Engineer: The target is the bacterial hydrogenase maturation factor HypC: MCLAIPGKIVEFEEKNGIRIGKVDFGGVTRQVFLDFVPEARVDDFVLVHVGFAISRLDEAEAERTYRALESMGVLDEEPGGGPGPEPDPTR

The starting nanobody is: QVQLVESGGGLVQPGGSLRLSCVASGFSDSYSGEYIMGWFRQAPGKEREGLSRILIGYGDLTSYSDSVKGRFTISRDNAKNTVYLQMNSLKPEDTAVYYCARADAEDILENPFPYWGQGTQVTVSS

Analyst: All structures and binding outcomes here are computed predictions, and none has been measured.

Engineer: What happens with leucine in place of the binder's Ile54 and threonine in place of its Tyr58, both in CDR2?

Analyst: Binder Ile54 grazes target Phe36, while Tyr58 rests against the target's His49 and Ile54. The design is predicted to bind worse, with no reliable pose. Losing the aromatic ring may contribute.

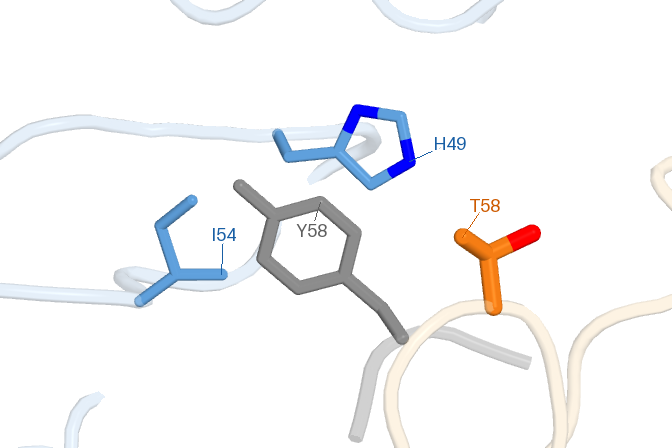
Threonine in place of Tyr58 near target His49 and Ile54, with the old side chain gray, the new one orange and target residues blue. Dashes in these pictures mark polar contacts in a single prediction; the discussion ignores those that don't recur across predictions.

Engineer: And phenylalanine in place of Tyr31, methionine in place of Ala105 and tryptophan in place of Phe113?

Analyst: Tyr31 in CDR1 has no lasting contact. In CDR3, Ala105 meets target Val50 and Phe52, and Phe113 meets target Ile18. Computed binding drops sharply, and the placement is uncertain. The larger side chains may crowd the interface.

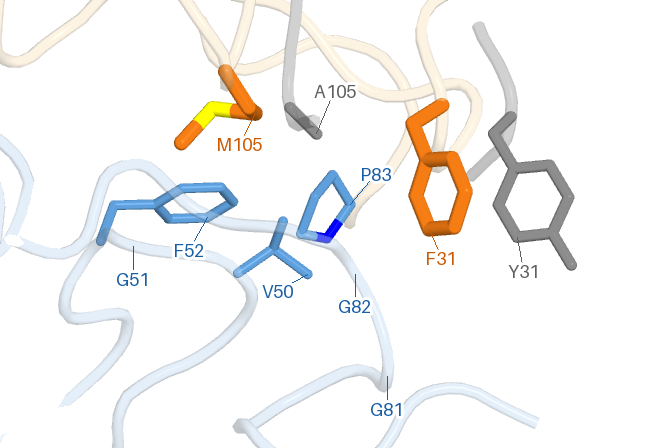
Methionine in place of Ala105 and phenylalanine in place of Tyr31, with target Val50, Gly51 and Phe52.

Engineer: What about threonine in place of Ser28, and isoleucine in place of both Tyr58 and Ala105?

Analyst: Ser28 in CDR1 has no regular partner; Tyr58 touches target His49 and Ile54, and Ala105 target Val50 and Phe52. This is expected to hurt and gives no dependable pose. The missing ring is again a suspect.

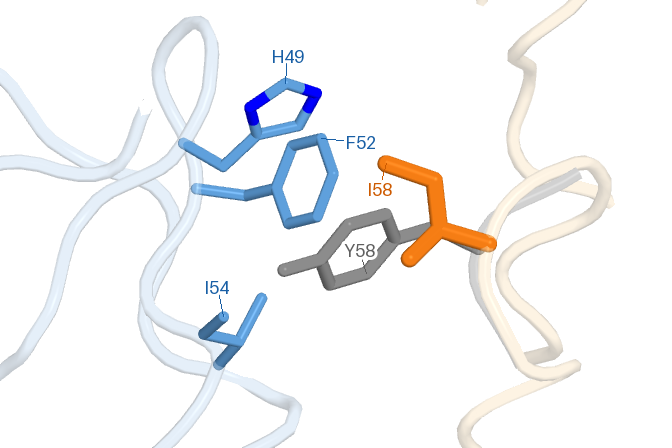
Isoleucine in place of Tyr58, with target His49, Phe52 and Ile54.

Engineer: How does asparagine in place of Leu109 fare?

Analyst: This CDR3 leucine lies against target Gln31. Computed binding is essentially unchanged, so the start remains the reference. Asparagine only brushes Gln31, suggesting that leucine's packing adds little.

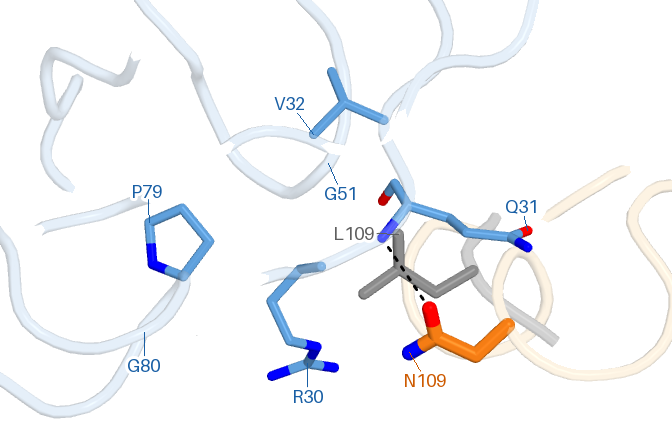
Asparagine in place of Leu109, with target Arg30, Gln31 and Val32.

Engineer: And that same change with asparagine in place of Gly33?

Analyst: Gly33 in CDR1 makes no consistent contact, and Leu109 meets target Gln31. The pair comes out ahead in the prediction and becomes the reference. Asn109 skims target Lys15 and Gln31, while binder Ile108 gains target Ile20 and Gln31. Asn33 distinguishes this design from the previous one but has no steady partner, so its effect is probably indirect.

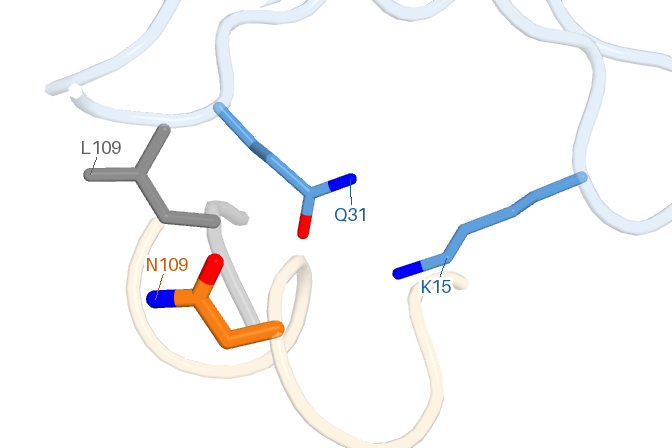
Asparagine in place of Leu109 near target Lys15 and Gln31, with the old binder overlaid on the new pose.

Engineer: What about proline in place of Glu34, glutamine in place of Leu55 and valine in place of Asn109?

Analyst: Glu34 in CDR1 hydrogen-bonds to target His49, Leu55 in CDR2 contacts target Phe36 and Phe52, and Asn109 skims target Lys15 and Gln31. This is computed to be strongly unfavorable, without a trustworthy pose. Removing the hydrogen bond and putting an amide against aromatic rings could both be costly.

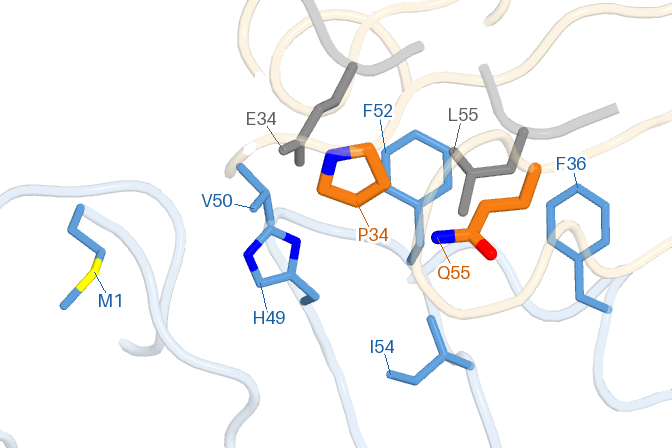
Proline in place of Glu34 and glutamine in place of Leu55, with target Phe36, His49 and Phe52.

Engineer: Suppose we take leucine in place of Ile36, lysine in place of Asp104 and valine in place of Ile108?

Analyst: Ile36 in CDR1 touches target Phe33, Phe36 and Phe52. In CDR3, Asp104 grazes target Phe33, and Ile108 covers target Ile20 and Gln31 through Phe33. Computed binding goes down. Leu36 keeps the same partners and Lys104 brushes target Phe33 and Phe52, but the shorter Val108 loses target Val32, possibly loosening the fit.

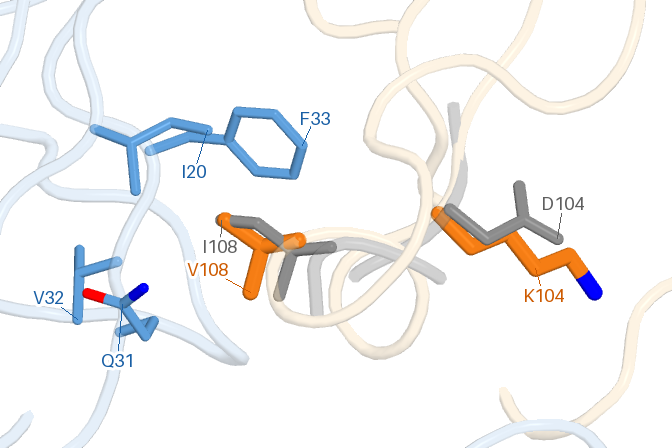
Valine in place of Ile108 and lysine in place of Asp104 near target Val32 and Phe33, with the old binder overlaid on the new pose.

Engineer: And tryptophan in place of Glu34 with tyrosine in place of Ile36?

Analyst: Glu34 hydrogen-bonds to target His49, and Ile36 sits among target Phe33, Phe36 and Phe52. The design falls far behind in the prediction, with no clear placement. The bulky rings may not fit.

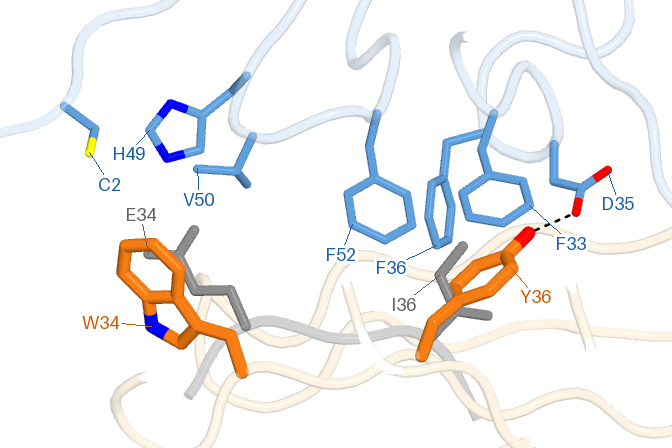
Tryptophan in place of Glu34 and tyrosine in place of Ile36, with target Phe33, Phe36, His49 and Phe52.

Engineer: What does valine in place of Leu55 do?

Analyst: Leu55 leans on target Phe36 and Phe52. Valine is expected to help and joins the reference. It keeps both contacts, while binder Tyr58 and Leu61 gain target Phe52 and binder Glu106 gains target Val50. A shorter hydrophobic side chain may let its neighbors settle closer.

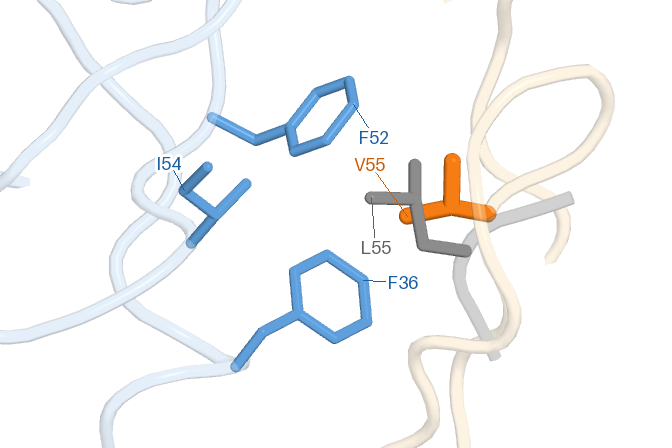
Valine in place of Leu55, with target Phe36, Phe52 and Ile54.

Engineer: How about lysine in place of Arg53, isoleucine in place of Ala105 and proline in place of Asn109?

Analyst: Arg53 in CDR2 forms a salt bridge with target Asp35, hydrogen-bonds to the target's Gly17 backbone and touches its Phe36. Ala105 meets target Val50 and Phe52; Asn109 grazes target Gln31. Computed binding goes up, making this the reference. Lys53 keeps arginine's interactions and adds target Ile18, Ile105 retains alanine's partners, and Pro109 has no stable contact. Fuller hydrophobic packing may be the reason, though no change is isolated.

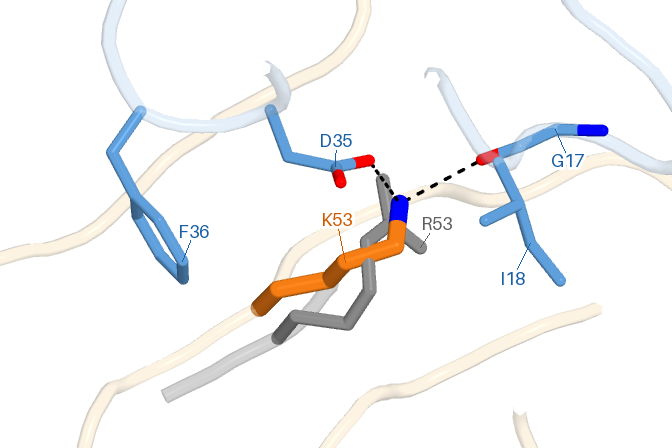
Lysine in place of Arg53, with target Gly17, Ile18, Asp35 and Phe36.

Engineer: And arginine in place of Tyr58 with tryptophan in place of Leu61?

Analyst: Both CDR2 residues touch target Phe52 and Ile54; Tyr58 also reaches target His49, and Leu61 target Phe36. This is predicted to bind much worse, with no reliable pose. Charge or bulk may disrupt this largely nonpolar patch.

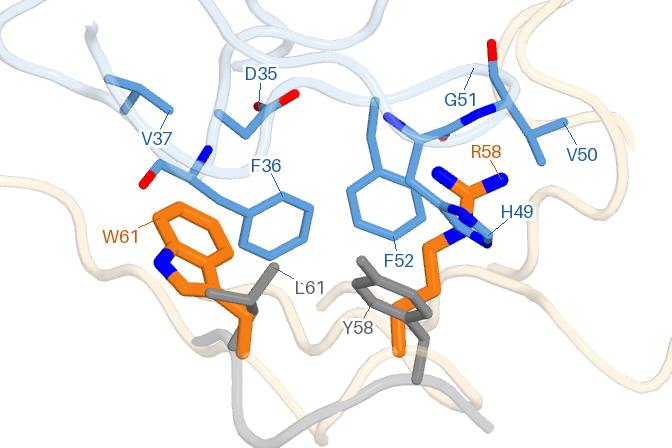
Arginine in place of Tyr58 and tryptophan in place of Leu61, overlaid on the earlier pose with target Phe36, His49 and Phe52.

Engineer: What about lysine in place of Tyr58 alone?

Analyst: The ring spans target His49, Phe52 and Ile54. Lysine is computed to be unfavorable. It holds no steady contact, and binder Leu61 loses target Phe52. New framework contacts with target Asn16 and Gly17 apparently cannot replace the ring's packing.

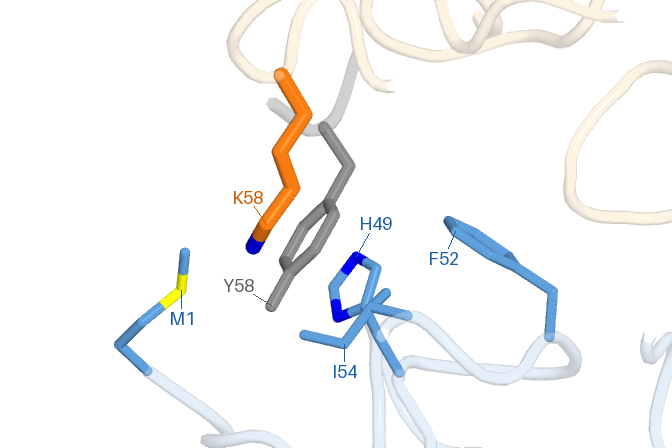
Lysine in place of Tyr58, with target His49, Phe52 and Ile54.

Engineer: And valine in place of Ile36, phenylalanine in place of Ile105 and asparagine in place of Phe113?

Analyst: Ile36 meets target Phe33 and Phe36, Ile105 target Val50 and Phe52, and Phe113 target Ile18 and Phe33. Computed binding falls steeply, leaving the pose uncertain. Lost hydrophobic surface at 36 and 113, or crowding at 105, could be responsible.

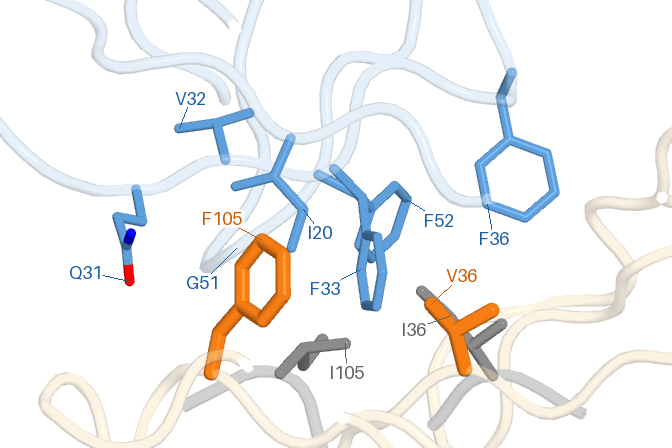
Phenylalanine in place of Ile105 and valine in place of Ile36, with target Phe33, Phe36 and Phe52.

Engineer: How does phenylalanine in place of Tyr58 compare?

Analyst: Tyrosine contacts target His49, Phe52 and Ile54. The prediction is about level, so the reference stays. Phenylalanine retains the first two partners, suggesting the ring matters more than the hydroxyl.

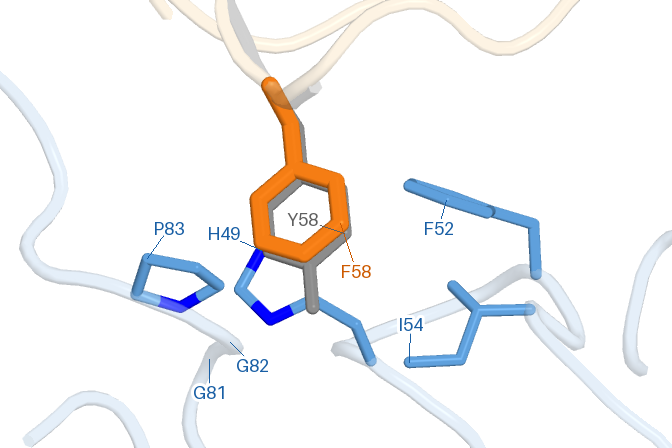
Phenylalanine in place of Tyr58 near target His49, Phe52 and Ile54, with the old binder overlaid on the new pose.

Engineer: And arginine in place of both Lys53 and Tyr58?

Analyst: Lys53 engages target Gly17, Ile18, Asp35 and Phe36; Tyr58 engages target His49, Phe52 and Ile54. This is expected to hurt badly and yields no dependable placement. Arg53 forms the salt bridge in earlier references, so Arg58 is the likelier cause.

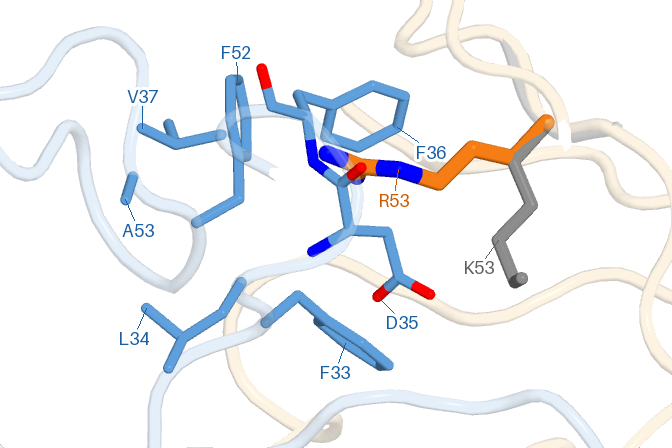
Arginine in place of Lys53, overlaid on the earlier pose with target Phe33, Asp35 and Phe36.

Engineer: What about valine in place of both Ala103 and Ile105?

Analyst: In CDR3, Ala103 touches target Phe33, and Ile105 target Val50 and Phe52. The design comes out behind in the prediction. Val105 keeps its partners, but Val103 and binder Pro112 lose target Phe33, perhaps because branching at 103 shifts the loop.

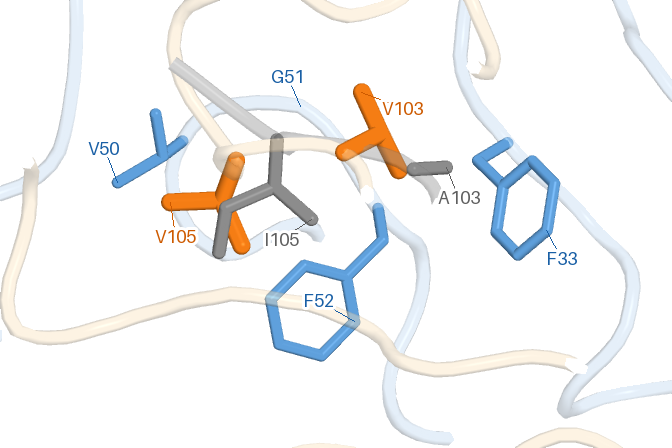
Valine in place of Ala103 and Ile105, with target Phe33, Val50 and Phe52.

Engineer: Which design is best overall?

Analyst: The reference carrying Asn33, Lys53, Val55, Ile105 and Pro109, which has a confidently modelled interface and is predicted to bind far better than the start: QVQLVESGGGLVQPGGSLRLSCVASGFSDSYSNEYIMGWFRQAPGKEREGLSKIVIGYGDLTSYSDSVKGRFTISRDNAKNTVYLQMNSLKPEDTAVYYCARADIEDIPENPFPYWGQGTQVTVSS

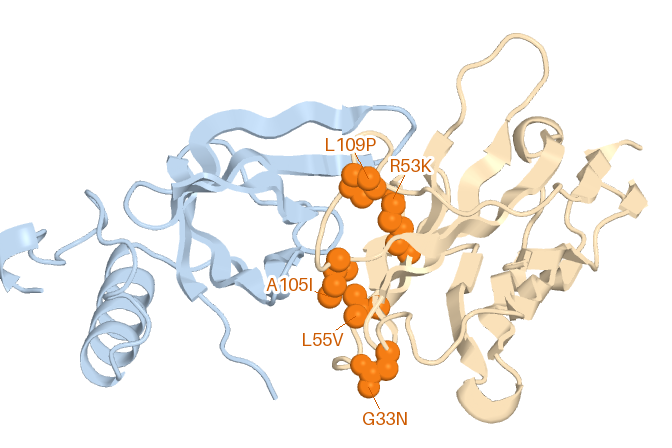
The final complex, with the target pale blue, the binder pale orange and side chains that differ from the start as orange spheres.

Engineer: So what does HypC want from a binder?

Analyst: The predictions favor snug hydrophobic coverage of target Phe33, Phe36 and Phe52. Single changes support compact valine at binder position 55 and an aromatic ring at 58. Contacts and combined changes suggest keeping aliphatic Ile36, Leu61, Ile105 and Ile108, small Ala103, and Pro112 and Phe113 against target Phe33. Binder Glu34 and Lys53 supply polar links to target His49 and Asp35, while position 109 appears tolerant.

They disfavor positive charge at binder position 58 and, less certainly because the changes come in groups, large rings at 34, 36, 61 or 105 and polar side chains at 55 or 113.